# A minibinder against signal peptidase I

The binder covers a surface of *Mycoplasma*-like signal peptidase I, from *Mesomycoplasma conjunctivae*, made of exposed strand edges, hydrophobic side chains and polar loops. All structures and outcomes here are computed predictions, untested by experiment.

Target sequence: MSPTLQDKQILLAQKNIGNIKRNDIVIFDFNNQVFIKRVVALPRDLVQIDAEGKIFINNLFFKQSNNSFFFNSSWVIPDKSFFALGDNLDQSLDSRQLGTFLLKTIRLKIER

Starting binder, 63 residues: MDREELIEIAREIADLIKDSNEDEAFIIINADSASDSDGDTTRFDIIILDGDNDEAEILSAFV

In silico complex, binder last:
């Protein structure tokens, strides 16, 4: 989200998830748990983390990460899937660990 | 402001801007409940108010 989610914030969300776009914030289910994350990549996008931890989406710089376990990683997003990151990369369980998520699991899209 | 007061305010806001169609919901972030699950991840409680349903859904979410 732009910026990070804040305590006691009230947000409007859409249940009709027809068109998910890059940078949407979504609430979705995975492994019987609920996630709220930013969609950073969609089908056929390329996500890369270089040797220095810089994250690129389709060759455009997105954000610096500091967890060297994921350095030199890449993902091509399959059909019907998305790649999501938490805004606080250091304390986020997201696609870096779990892989891509299915678009059909999205419950809600946060309105800007 | 505590959790119950936030829910009440969110309901009042929903009523005022209402005619919320069946495609909309309100989300309240309760970061006071934030936890660092296993020391490595952040979870917030979130409250979802669905205009079609009188009852709020309360979930713990990975953020």
């Amino acid at each position: 989200m732009s910026p990070t989610l804040q305590d006691k914030q009230i947000l409007l969300a859409q249940k009709n998830i027809g068109n998910i776009k890059r940078n949407d914030i979504v609430i979705f289910d995975f492994n019987n748990q609920v996630f709220i994350k930013r969609v950073v990549a969609l089908p056929r996008d390329l996500v890369q983390i270089d040797a220095e931890g810089k994250i690129f989406i389709n060759n455009l710089f997105f954000k610096q990460s500091n967890n060297s376990f994921f350095f030199n990683s890449s993902w091509v997003i399959p059909d019907k899937s998305f790649f999501a990151l938490g805004d606080n990369l250091d304390q986020s369980l997201d696609s870096r660990q779990l892989g891509t998520f299915l678009l059909k699991t999205i419950r809600l899209k946060i309105e800007r | 402001m505590d959790r119950e007061e936030l829910i009440e305010i969110a309901r009042e806001i929903a009523d005022l801007i209402k005619d919320s169609n069946e495609d909309e919901a309100f989300i309240i972030i309760n970061a006071d409940s934030a936890s660092d699950s296993d020391g490595d991840t952040t979870r917030f409680d979130i409250i979802i108010l669905d205009g079609d349903n009188d009852e709020a859904e309360i979930l713990s979410a990975f953020v």

The binder's first strand pairs with target residues 8 to 15, and its last with Val34 and Ile36. Each trial is compared with the parent sequence, the best design so far. Replaced residues belong to the binder, and the residues they touch to the target.

## The first strand and its neighbours

Q: Ala25 makes a backbone hydrogen bond with the target's Ala13. Before ordering leucine in place of Ala25, should we expect it to hurt binding?

A: Yes, predicted binding suffers. No reliable pose emerges, perhaps because leucine crowds the paired strands.

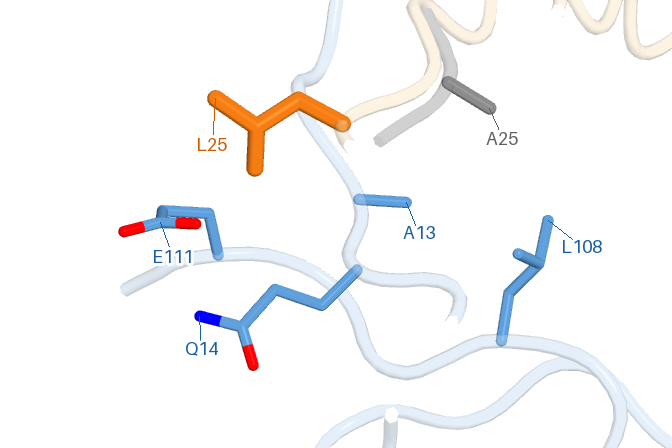
Leucine at 25 near target Ala13 and Leu108, with old side chains gray, new ones orange and target residues blue. In every panel, a dashed line is a polar contact in that particular model; only those that persist from model to model count as bonds in the text.

Q: Binder Ile27 packs against target Ala13, Ile27 and Leu108, and Ile29 against Gln6, Gln9 and Leu11. Does phenylalanine in place of both reduce predicted binding?

A: Yes, sharply. The complex cannot be placed with confidence; one or both rings may be too bulky.

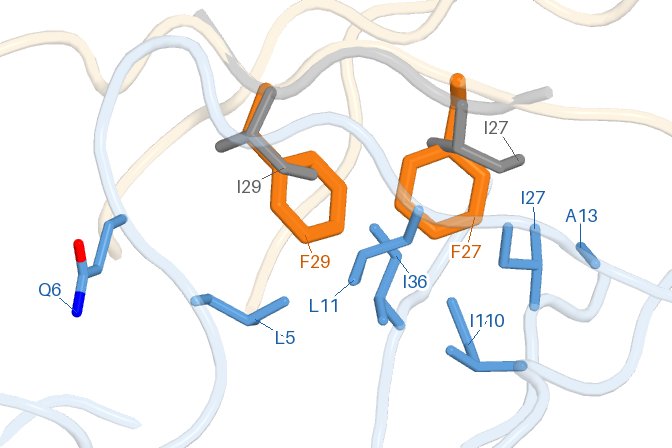
Phenylalanines at 27 and 29 near target Leu11, Ile27 and Ile36.

Q: Thr41 rests on the target's Leu93. Would valine in place of binder Ile27, with phenylalanine in place of Thr41, improve the design?

A: Yes, a predicted improvement, and both carry forward. Val27 keeps its backbone bond to Leu11 and touches target Ile27 and Ile110, while Phe41 covers Ser92 and Leu93. Binder Ile28 now meets Ile10. Better hydrophobic packing is plausible, though neither replacement is isolated.

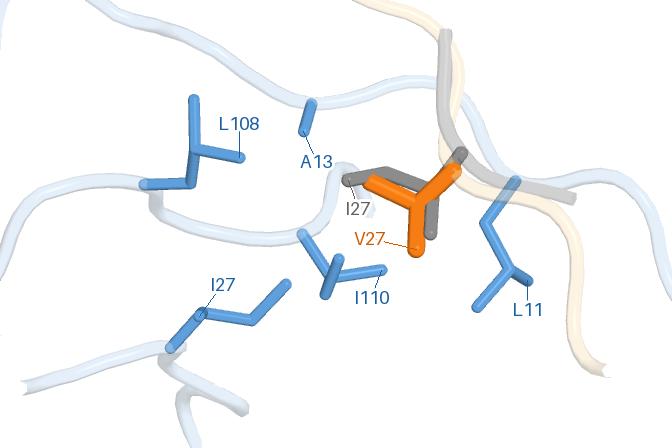
Valine at 27 among target Leu11, Ile27 and Ile110.

Q: Ala25 pairs with Ala13, and Asp50 now only grazes Lys15. Should we expect serine in place of Ala25 and asparagine in place of Asp50 to hurt?

A: Yes, modelled binding suffers. Ser25 keeps the pairing and meets Leu108, while Asn50 still grazes Lys15. A hydroxyl beside leucine, or lost charge near lysine, could be the cost.

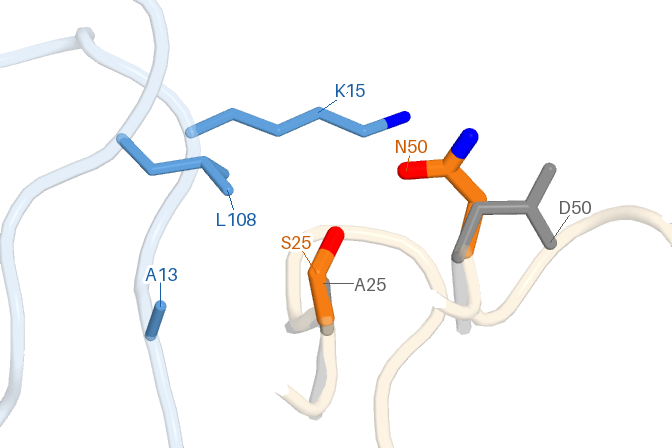
Serine at 25 and asparagine at 50 near target Ala13, Lys15 and Leu108.

Q: Helix residue Ala10 has no steady contact, and Phe26 packs on Leu12. Does asparagine in place of each reduce predicted binding?

A: Yes, greatly, leaving no dependable pose. Asparagine favors neither helix nor strand, so either replacement could unsettle the fold.

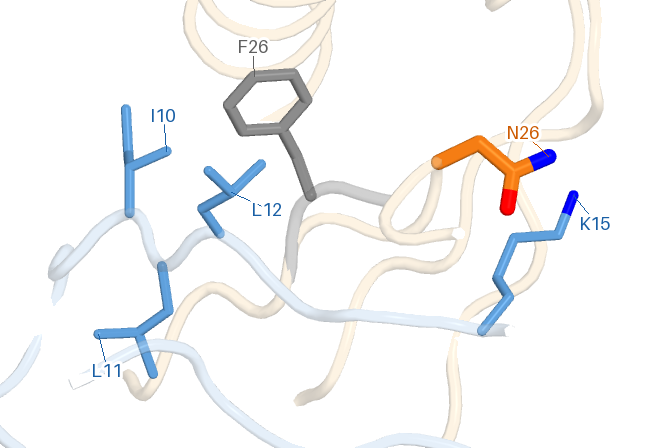
Asparagine at 26, laid onto the parent's pose, near target Ile10 and Leu12.

Q: Ala25 and Ile29 both pair with the target's strand. Would aspartate in place of Ala25 and histidine in place of Ile29 be an improvement?

A: No, a large predicted setback, with the pose uncertain. Polar groups may be costly to bury along this strand.

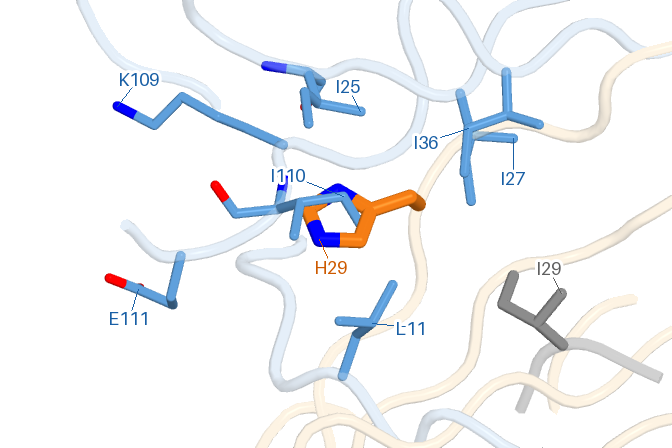
Histidine at 29, laid onto the parent's pose, with target Leu11, Ile27 and Ile36.

Q: Val27 touches target Ile27 and Ile110, and Asp50 brushes Lys15. Should we expect leucine in place of Val27 and isoleucine in place of Asp50 to hurt?

A: Yes, computed binding suffers. Leu27 loses Ile110, and Ile50 hardly reaches Lys15. Binder Val63 gains Leu5, but hydrogen bonds to Gln14 and Lys8 and packing on Ile10 disappear, suggesting a less snug strand.

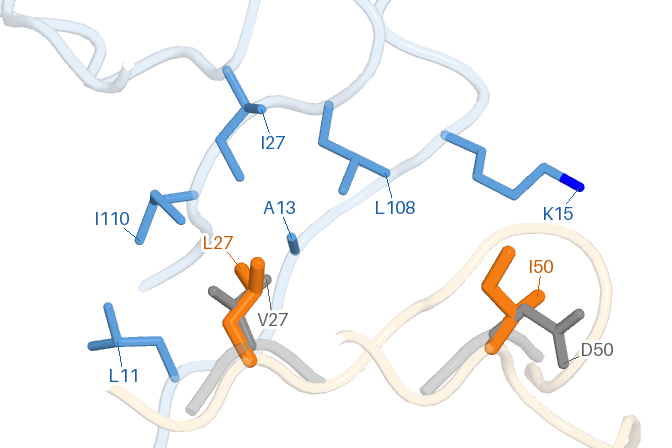
Leucine at 27 and isoleucine at 50 near target Ile27, Ile110 and Lys15.

## The Leu93 patch and the strand edges

Q: Phe41 covers Ser92 and Leu93, and Glu57 forms a salt bridge with Arg107. Do alanine in place of Phe41 and lysine in place of Glu57 reduce predicted binding?

A: Yes, they reduce it. Ala41 barely reaches Gln91 and Leu93, and Lys57 has no steady partner. Lost packing and reversed charge could each contribute.

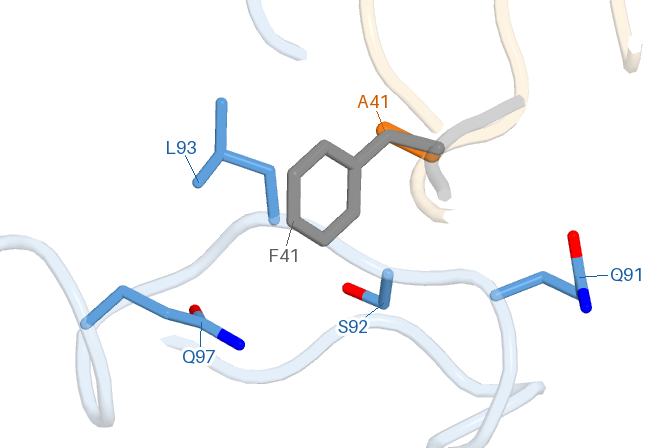
Alanine at 41 near target Gln91, Ser92 and Leu93.

Q: Ile28 packs on Ile10, and Asp40 skims Asp90 and Gln91. Would serine in place of Ile28 and histidine in place of Asp40 improve the design?

A: No, a major predicted setback, without a trustworthy pose. Serine may remove hydrophobic support from the strand, though the histidine could also matter.

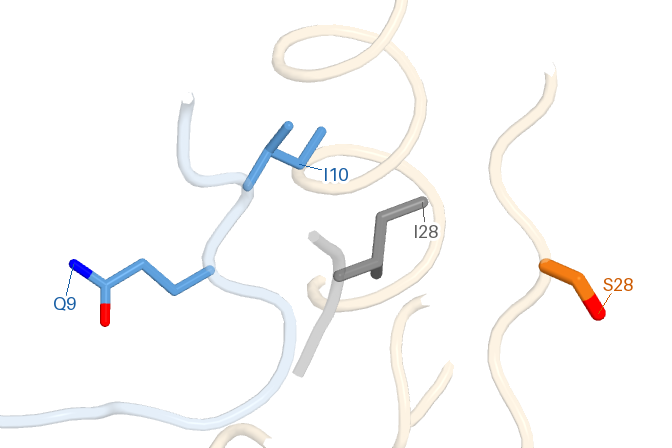
Serine at 28, laid onto the parent's pose, near target Gln9 and Ile10.

Q: Ile29 packs on Gln6, Gln9 and Leu11, and Phe62 on Gln33, Phe35 and Leu93. Should we expect valine in place of Ile29 and arginine in place of Phe62 to hurt?

A: Yes, predicted binding suffers badly, and no firm pose forms. Valine may underfill its site, or charged arginine may suit Phe35 and Leu93 poorly.

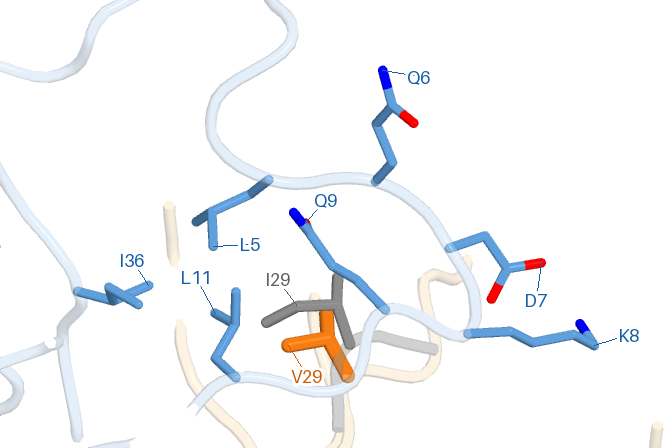
Valine at 29 near target Gln6, Gln9 and Leu11.

Q: Phe26 packs on Leu12, Asp40 skims Asp90 and Gln91, and Ala14 and Gly51 lack steady contacts. Do isoleucine in place of Ala14, valine in place of Phe26, glycine in place of Asp40 and proline in place of Gly51 reduce predicted binding?

A: No, they increase it, and all four join the parent sequence. Ile14 has no steady contact, and the others touch only lightly. Binder Glu24 trades Leu12 and Gln14 for Glu111, and Ile28 leaves Ile10. These contacts do not explain the gain.

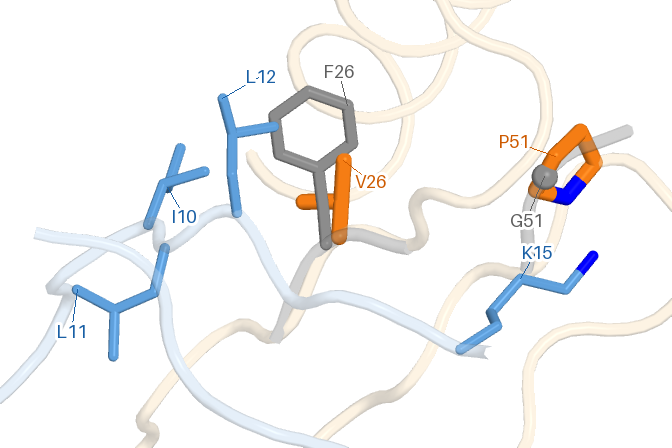
Valine at 26 and proline at 51 near target Ile10, Leu12 and Lys15.

## The loops and rim

Q: Ala31 packs on Asp7 and bonds to it through the backbone. Would lysine in place of Ala31 be an improvement?

A: No, a lateral change in the prediction, so alanine stays. Lysine keeps Asp7, touches Gln6 and bonds to Leu5's backbone, but such probably exposed contacts may be worth little.

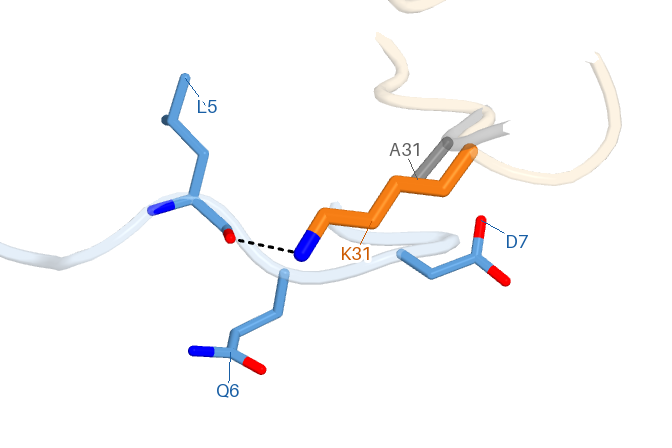
Lysine at 31 beside target Leu5, Gln6 and Asp7.

Q: Phe41 covers Ser92 and Leu93, and Ile46 packs on the target's Ile27. Should we expect arginine in place of Phe41 and valine in place of Ile46 to hurt?

A: Yes, modelled binding suffers. Arg41 keeps both neighbours and bonds to Ser92's backbone, while Val46 shifts to Ile36. Binder Thr42 loses a hydrogen bond to Gln91, and Ile29 loses Gln6. The new bond apparently cannot offset the altered packing.

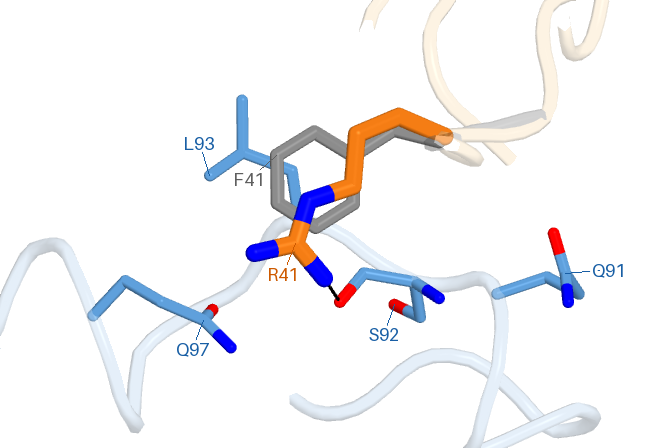
Arginine at 41 near target Gln91, Ser92 and Leu93.

Q: Helix residue Leu6 packs on Lys8 and Ile10. Does alanine in place of Leu6 reduce predicted binding?

A: No, binding holds, and the parent sequence stays. Alanine only brushes Ile10, so this packing seems dispensable.

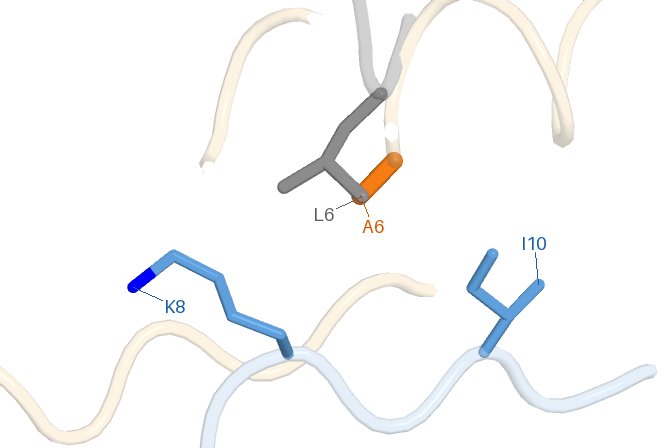
Alanine at 6 near target Lys8 and Ile10.

Q: Glu24 lies against the target's like-charged Glu111. Would leucine in place of Glu24 improve the design?

A: Yes, a predicted improvement, and it is kept. Leu24 packs on Gln14, and binder Asp23 settles against Lys15. Relief of repulsion is a likely reason, although binder Glu22 now approaches Glu111.

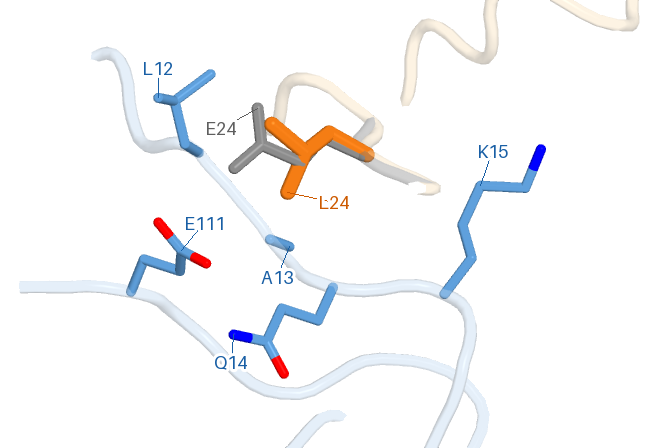
Leucine at 24 near target Gln14, Lys15 and Glu111.

Q: Asn30 hydrogen-bonds to Lys8, and Phe62 packs on Gln33, Phe35 and Leu93. Should we expect aspartate in place of Asn30 and histidine in place of Phe62 to hurt?

A: No, they help in the prediction, and both carry forward. Asp30 forms a salt bridge with Lys8 despite nearby Asp7. His62 preserves the ring packing and backbone pairing and adds a hydrogen bond to Gln33. Either could supply the gain.

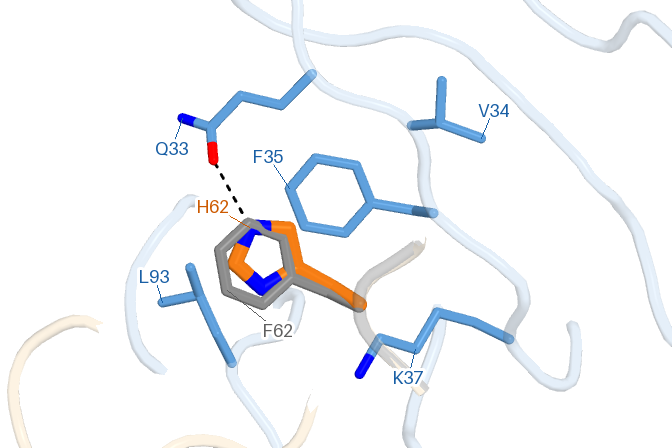
Histidine at 62 among target Gln33, Phe35 and Leu93.

Q: Arg3 has no steady contact, and Asp50 now forms a salt bridge with Lys15. Do leucine in place of Arg3 and tyrosine in place of Asp50 reduce predicted binding?

A: Yes, they reduce it. Leu3 stays clear of the target. Tyr50 packs on Lys15, but the salt bridges from both binder positions 50 and 23 vanish, which probably accounts for the loss.

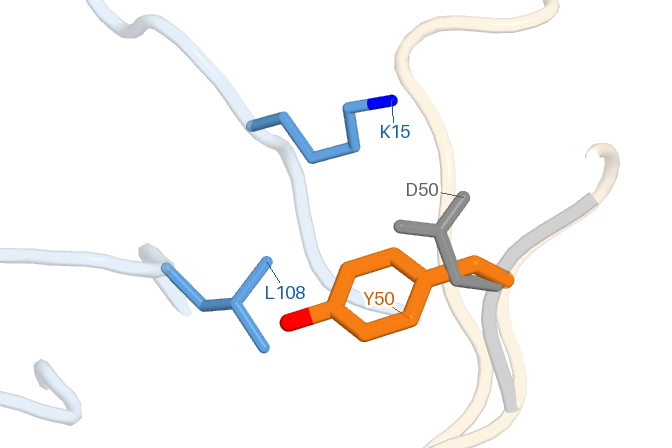
Tyrosine at 50 near target Lys15 and Leu108.

Q: Ala10 has no steady contact, while Val63 packs on Ile36 and bonds through its backbone to Lys37. Would glycine in place of Ala10 and leucine in place of Val63 be an improvement?

A: No, a predicted setback. Leu63 keeps both contacts and binder Ile28 regains Ile10, but Ile29 loses Leu5 and Asp32 its backbone bond to Asp7. Glycine may loosen the helix.

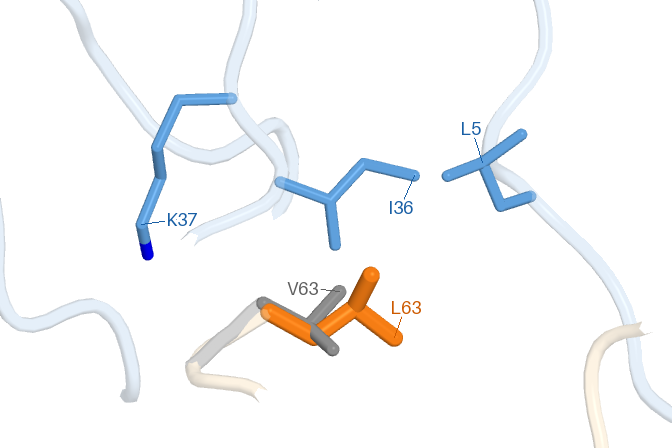
Leucine at 63 near target Leu5, Ile36 and Lys37.

## What this target wants

The best design is the parent sequence that gained Asp30 and His62. It is predicted to bind far better than the start, with a confidently modelled interface.

Final binder: MDREELIEIAREIIDLIKDSNEDLAVVIIDADSASDSDGGFTRFDIIILDPDNDEAEILSAHV

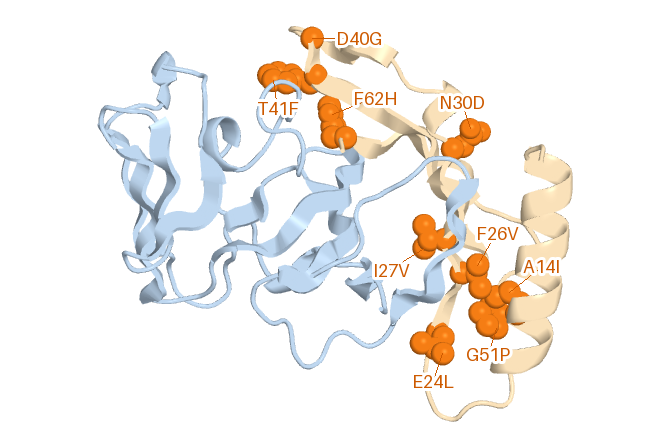
The final complex, target pale blue and binder pale orange, with side chains that differ from the start as orange spheres.

The predictions favor backbone pairing through binder positions 23, 25, 27, 29, 42 and 62. Along the first strand, they favor small alanine at 25, compact valine at 27 and isoleucine at 29. Rings suit the target's Leu93 patch: phenylalanine at 41, and histidine at 62, which also reaches Gln33. Acidic side chains suit the basic rim, with binder 30 and 32 facing Lys8, 23, 50 and 52 facing Lys15, and 57 facing Arg107. Near the target's Glu111, uncharged leucine at 24 is preferred.

They argue against bulky or polar replacements at binder positions 25 to 29, arginine at 41 or 62, removing the acids at 50 and 57, and helix-weakening residues at 10. Most of these replacements come in combinations, so their individual effects remain inferences.